# Tuning an antibody against thioredoxin

The starting design is an antibody Fv that sits over the active-site region of thioredoxin from a Berkelbacteria bacterium. All structures and binding effects here come from computation, not experiment.

Target: MSHVTSVTDAEFSTKVLEASKTKPVVVDFWAEWCGPCVAMAPTLEAVSAQFSDQVSFYKHNVDEQPLSPQQYSVMSIPTLIFFKNGLPASQLVGLVEKETLIKQVEQLIG

Starting design: VH: EVQLVESGGGLVKPGGSLRLSCAASGYDYSLRMTHWVRQAPGKGLEWIGYIEADGTLLHYNEKFKTRFTISVDKAKNSAYLQMNSLRAEDTAVYYCTRAKKKRFASDYWGQGTLVTVSS VL: DIQMTQSPSSLSASVGDRVTITCRASEDILNFVAWYQQKPGKVPKLLIYDASTLHTGVPSRFSGTGSGTDYTLTISSLQPEDVATYFCQQVFGPPLTFGQGTKLEIK

Co-folded model of the target and the binder:
Amino acid sequence: MSHVTSVTDAEFSTKVLEASKTKPVVVDFWAEWCGPCVAMAPTLEAVSAQFSDQVSFYKHNVDEQPLSPQQYSVMSIPTLIFFKNGLPASQLVGLVEKETLIKQVEQLIG
Amino acid sequence: EVQLVESGGGLVKPGGSLRLSCAASGYDYSLRMTHWVRQAPGKGLEWIGYIEADGTLLHYNEKFKTRFTISVDKAKNSAYLQMNSLRAEDTAVYYCTRAKKKRFASDYWGQGTLVTVSS
Amino acid sequence: DIQMTQSPSSLSASVGDRVTITCRASEDILNFVAWYQQKPGKVPKLLIYDASTLHTGVPSRFSGTGSGTDYTLTISSLQPEDVATYFCQQVFGPPLTFGQGTKLEIK
Repeated sequence: MSHVTSVTDAEFSTKVLEASKTKPVVVDFWAEWCGPCVAMAPTLEAVSAQFSDQVSFYKHNVDEQPLSPQQYSVMSIPTLIFFKNGLPASQLVGLVEKETLIKQVEQLIG
Repeated sequence: EVQLVESGGGLVKPGGSLRLSCAASGYDYSLRMTHWVRQAPGKGLEWIGYIEADGTLLHYNEKFKTRFTISVDKAKNSAYLQMNSLRAEDTAVYYCTRAKKKRFASDYWGQGTLVTVSS
Repeated sequence: DIQMTQSPSSLSASVGDRVTITCRASEDILNFVAWYQQKPGKVPKLLIYDASTLHTGVPSRFSGTGSGTDYTLTISSLQPEDVATYFCQQVFGPPLTFGQGTKLEIK
């Protein structure tokens, strides 16, 4: 069972912004051509499974869904944006290690 | 028919500047990224950078980042390479290429334009 | 930066020979490899992407294999028109580095 599901530009307000007012949300901005994005996928899946009760995880394909990357000034990928209370709270740019991701998720929870 | 046509090459003195153009036709420009690649005479290929059709995603080989600027005019289906502070080692044929859908691999190459940097 | 070390730098083979060209990446590139052919006086042409997927219109005598850091381009039966310089490229991530090339000649 994958805990990292796709989110579209049309769904972003509901599944990410509004949802983050009650349960924090992490969005992975990625594309198929991005080697580091593909390399990070197993790490993201493992962390999402560990925190699934406390944080929702999505992936957002920047090729297919260009509006949200533009809105949040995503200028390189992979980029993880952490949402809480309807707003971006923090981000990690580039390929990150599992331990770094876990620490950031723990800080997001509080 | 897919075409990529580079222009703007020529002879320039060290320290000079040139602007290269890459005019694309025969495909939906908005769906493809464009690379700049160069090849010094008798040498191998060197990747310079890429840009997507609307300019949102752009990346340089750090070797060139301070002297070269890549830009795009989506309305003209054209990409540009502004080269400043040129050196003799910049002498090469400069290609623009089209990336394959959902990939970085270059599935179409222009004819190239020769830049010669010489006193 | 990911380096691509291509070998051999040049080779000479006879028509009908099986030809093998290798590339080694300095780190795992997850099959993000392209192979190009550049015939004398011509521009490069894509042969293979994703390490093993043959690009449209490329003759079936060309094939690609490999994984991790080691990748191979094979020509199963060399033809006269295959005289060219062959390049691998890692397309895992910028800078999208090329191998130095392999010049293939007919004996």

Each chain is numbered sequentially. Antibody residues carry VH or VL, and unprefixed residues belong to the target.

VH M33, VH L57, VH F104 and VL F32 surround the target's W33. VH K102 forms salt bridges with E32 and E64, while VL L30 and VL F92 lie against the helix that begins at G35.

## Trial 1: VH L57G and VL F32Y

VH L57, in CDR-H2, touches W33 and M75, and VL F32, in CDR-L1, covers W33, C34, G35 and V38. What happens when one loses its side chain and the other gains a hydroxyl?

Prediction: Binding is much weaker, and no reliable pose emerges. Glycine may leave a gap beside W33, but the two effects cannot be separated.

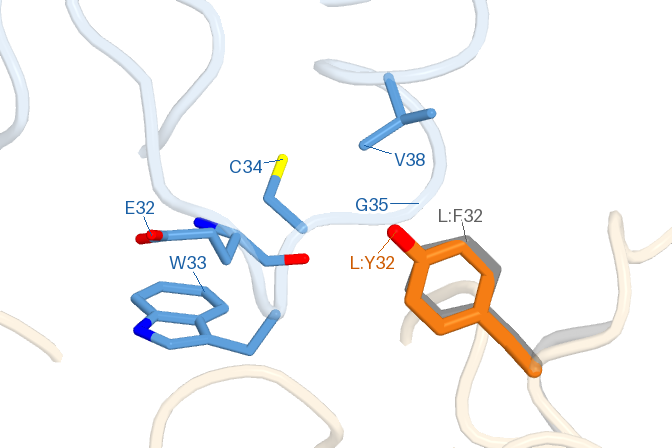
VL F32Y overlaid on the earlier pose near W33 and V38, with the old side chain gray, the new one orange and target residues blue. The close-ups each come from a single predicted structure, whose polar contacts are dashed; a bond that most other predictions lack is treated as absent in the text.

## Trial 2: VL F32L

Can leucine replace the ring of VL F32 against W33, C34, G35 and V38?

Prediction: The mutation is expected to hurt badly, leaving the placement uncertain. A flat ring probably covers the exposed backbone at G35 better than a branched side chain does.

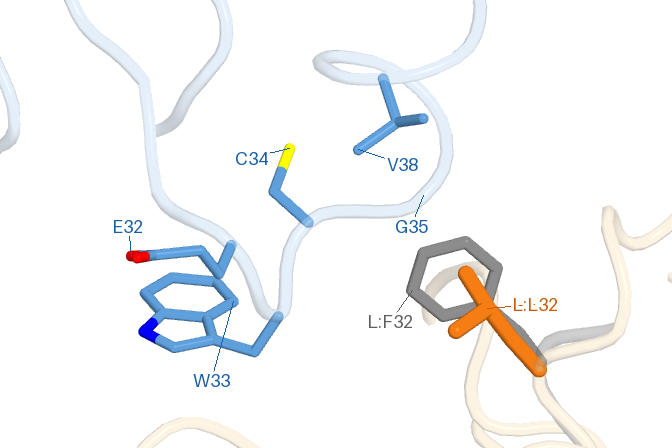
VL F32L overlaid on the earlier pose, beside the target's E32 through G35 and V38.

## Trial 3: VH L57D and VL F92W

VH L57 contacts W33 and M75. VL F92, in CDR-L3, rests on G35, P36 and A39, with a backbone hydrogen bond to G35. How do an acid and a larger ring fare?

Prediction: Binding is far weaker, again without a dependable pose. Burying a charge could be costly, or tryptophan could crowd the helix. The starting design remains the working design.

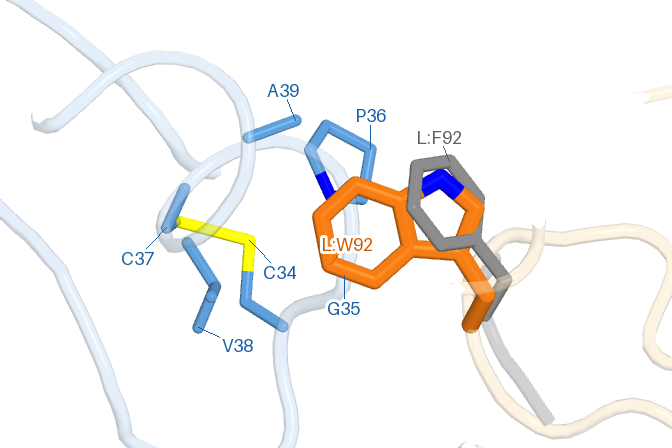
VL F92W overlaid on the earlier pose, next to G35, P36 and A39.

## Trial 4: VH M33F

VH M33, in CDR-H1, leans on W33. What does an aromatic ring do here?

Prediction: It is expected to hurt substantially. The W33 contact persists and VH R32 gains a salt bridge to D63, but VH K102 loses its packing on E32 and its bridge to E64. The rigid ring may shift the neighboring loops.

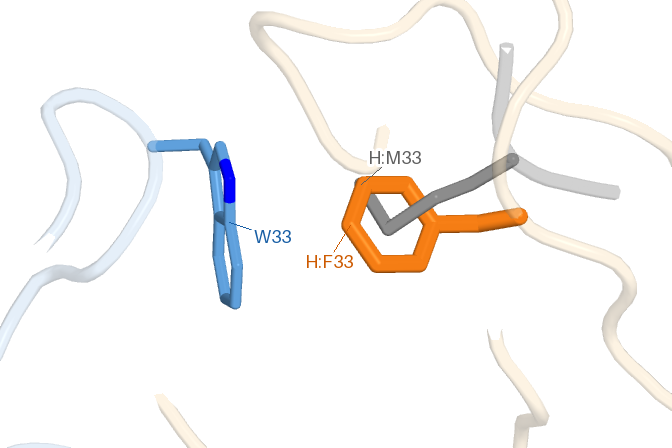
VH M33F beside the target's W33.

## Trial 5: VH F104L

VH F104, in CDR-H3, also presses on W33. How does leucine compare?

Prediction: Binding is stronger, and this becomes the working design. Leucine touches the same residue, so the contacts do not explain the gain.

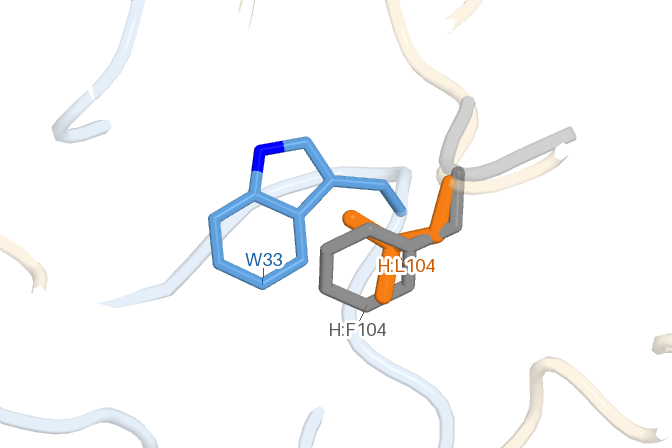
VH F104L beside W33.

## Trial 6: VH E52R and VL G93D

VH E52 has no steady target contact, and VL G93 only grazes P36. What follows from reversing one charge and adding another?

Prediction: The pair is predicted to strengthen binding and joins the working design. VH R52 forms a salt bridge with D63 and a hydrogen bond to the V62 backbone, while VL D93 rests on P36. VH L31 reaches P66, though VH L57 leaves M75 and VL F92 leaves P36. Removing an acid near D63 may help, but neither mutation is isolated.

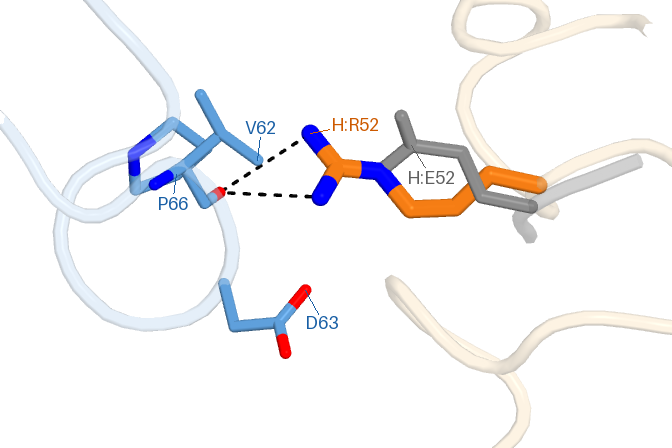
VH E52R with V62, D63 and P66.

## Trial 7: VH R52L and VH K102Y

VH R52 engages V62 and D63, and VH K102 pairs with E32 and E64. Can uncharged residues take over?

Prediction: Binding is much weaker, with no trustworthy pose. Removing both positive charges probably leaves this acidic patch poorly matched.

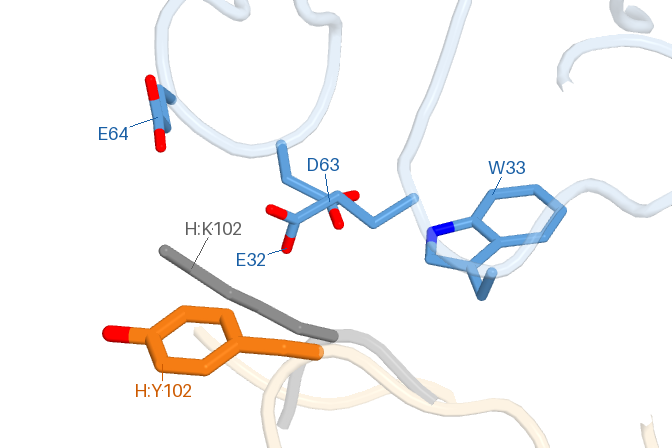
VH K102Y overlaid on the earlier pose, near E32, W33, D63 and E64.

## Trial 8: VH T56F and VH L57F

VH T56 just brushes Q70, and VH L57 now touches W33 and S76. What do two phenylalanines do in CDR-H2?

Prediction: Together they are expected to help, and both enter the working design. VH F56 spreads over P69, Q70, S73, V74 and M75, and VH F57 over V62, M75, S76 and I77. VL F92 regains P36, while VL F32 loses W33. The rings likely bury a partly hydrophobic surface that was little used.

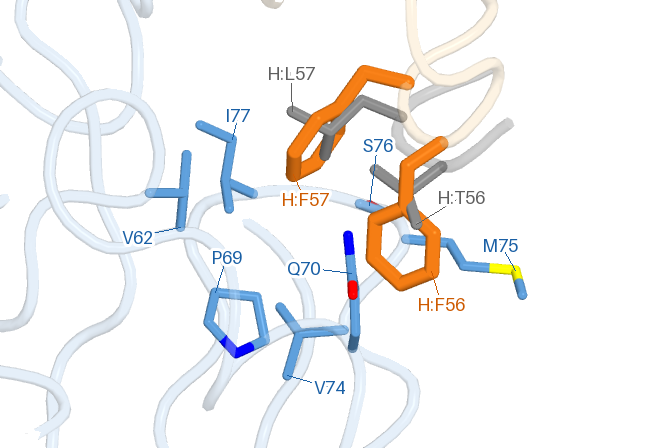
VH T56F and VH L57F among V62, P69, Q70 and V74 through I77.

## Trial 9: VH R52L

VH R52 still bonds to D63 and the V62 backbone. What if it alone becomes leucine?

Prediction: Binding is about the same, and arginine stays. Both bonds disappear, as does the contact of VH L31 with P66, so they seem dispensable here. This points toward VH K102Y as the problem in trial 7, although that design lacked the two new rings.

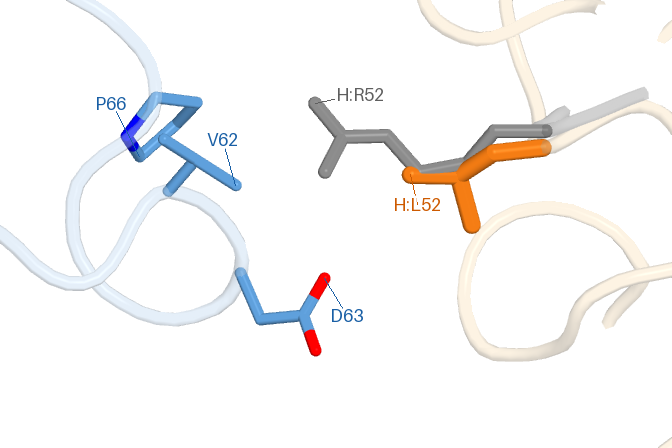
VH R52L with V62, D63 and P66.

## Trial 10: VH L104I and VL L30S

VH L104 touches W33, and VL L30 touches A39. How do an isomer and a small polar residue perform?

Prediction: The pair is predicted to weaken binding. VH I104 keeps W33, but VL S30 has no lasting contact. VH F56 also loses P69, and VH K102 its bridge to E32. Uncovering A39 may matter, though either mutation could be responsible.

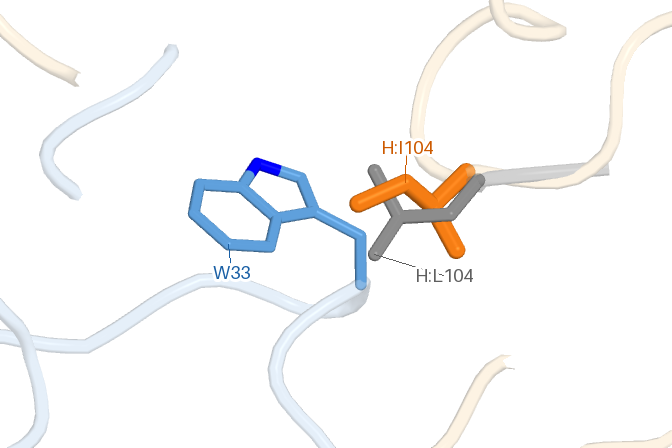
VH L104I beside W33.

## Trial 11: VH Y50D and VL V91A

VH Y50 and VL V91 each skim W33. Does shrinking them matter?

Prediction: Binding is essentially unchanged, and neither mutation is kept. VH D50 makes no steady contact, VL A91 still skims W33, and VH H59 now meets it. Both positions appear peripheral.

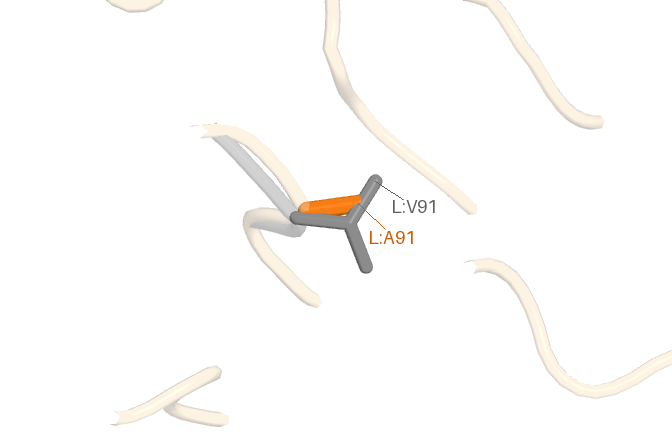
VL V91A, with no target residue close enough to be drawn.

## Trial 12: VH Y50M

What if methionine replaces VH Y50 at the edge of W33?

Prediction: The effect is neutral, so tyrosine stays. Methionine finds no stable partner, VH F57 picks up W33, and VH F56 loses P69. Tyrosine seems to contribute little directly.

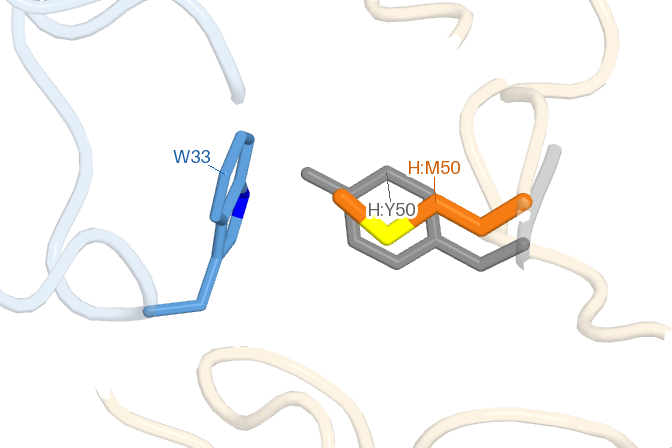
VH Y50M near W33.

## Trial 13: VH R103T and VH L104T

VH R103 lightly touches E32 and W33, and VH L104 sits against W33. How do two threonines compare?

Prediction: Binding holds roughly level, and the working design stands. VH T103 grazes W33, while VH T104 and VL F32 pack against it. VH F56 loses P69, S73 and V74. A large side chain is apparently unnecessary at VH position 104.

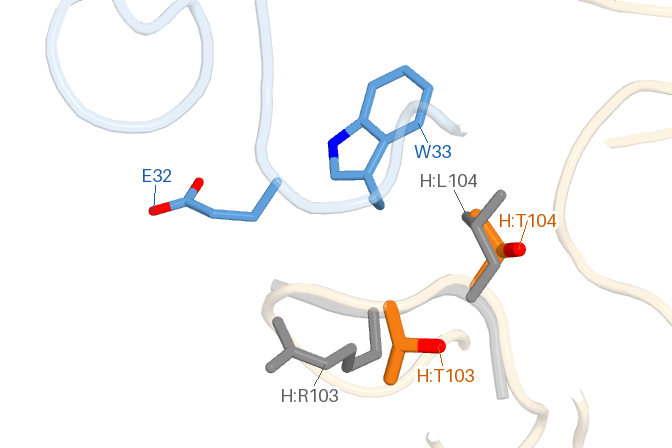
VH R103T and VH L104T beside E32 and W33.

## Trial 14: VL F32Y

VL F32 now covers C34, G35 and V38. What does tyrosine do on its own?

Prediction: Binding changes little, and phenylalanine stays. Tyrosine contacts W33 and G35 and hydrogen bonds to the E32 backbone, while VH F56 loses P69, S73 and V74. Either ring seems to serve, which suggests VH L57G caused the loss in trial 1, though the background differs.

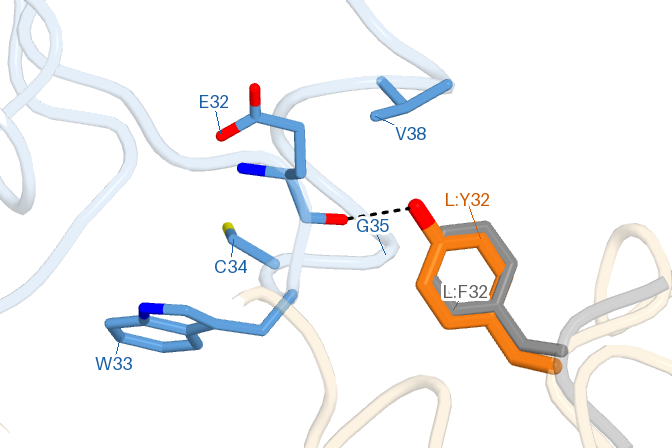
VL F32Y with the target's E32 through G35 and V38.

## Trial 15: VH F56W and VH F57Y

VH F56 covers P69, Q70 and S73 through M75, and VH F57 covers V62 and M75 through I77. What do rings with polar groups bring?

Prediction: Binding is comparable, so the phenylalanines remain. Both new residues hydrogen bond to the V74 backbone, and VH R103 to that of E32. Packing on P69, S76 and I77 is lost, as is the contact of VL F32 with C34, so gains and losses may cancel.

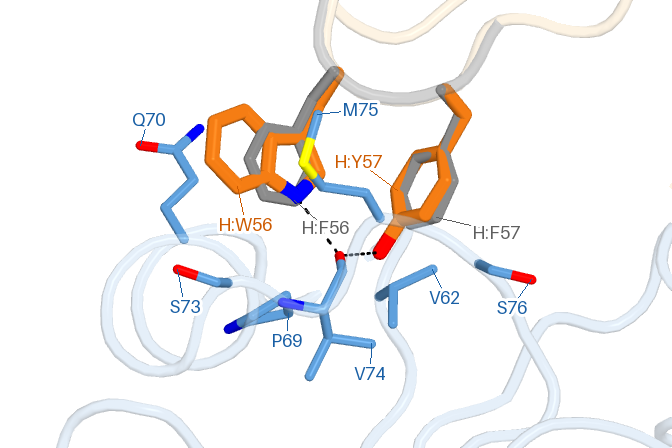
VH F56W and VH F57Y among V62, P69, Q70 and S73 through S76.

## What the target wants

The best design carries VH E52R, VH T56F, VH L57F, VH F104L and VL G93D. Its interface is confidently modelled, and its predicted binding is far stronger than at the start.

Final design: VH: EVQLVESGGGLVKPGGSLRLSCAASGYDYSLRMTHWVRQAPGKGLEWIGYIRADGFFLHYNEKFKTRFTISVDKAKNSAYLQMNSLRAEDTAVYYCTRAKKKRLASDYWGQGTLVTVSS VL: DIQMTQSPSSLSASVGDRVTITCRASEDILNFVAWYQQKPGKVPKLLIYDASTLHTGVPSRFSGTGSGTDYTLTISSLQPEDVATYFCQQVFDPPLTFGQGTKLEIK

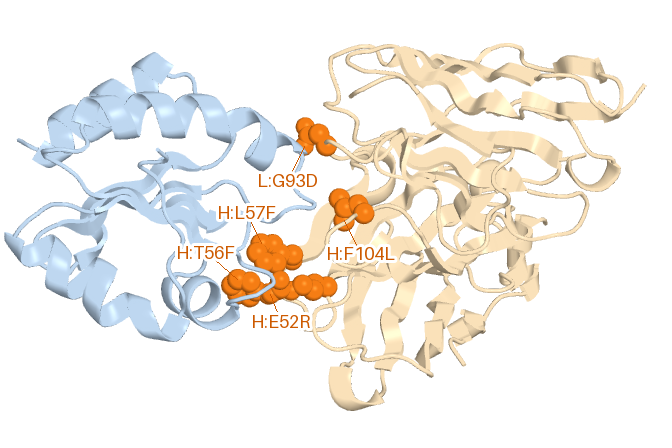
The final complex, with the target pale blue, the antibody pale orange and the changed side chains as orange spheres.

The predictions favor aromatic rings at VH 56 and 57 over the surface around M75, and phenylalanine or tyrosine at VL 32 over G35. Around W33, they favor methionine over phenylalanine at VH 33 and leucine over phenylalanine at VH 104. They also support keeping VH K102 against E32 and E64, and VL L30 and VL F92 on the helix, although these were only changed in pairs. VH 50 and 52 appear more forgiving.

Avoid leucine at VL 32 and phenylalanine at VH 33, and be wary of glycine or aspartate at VH 57. An added hydrogen bond does not by itself bring stronger predicted binding.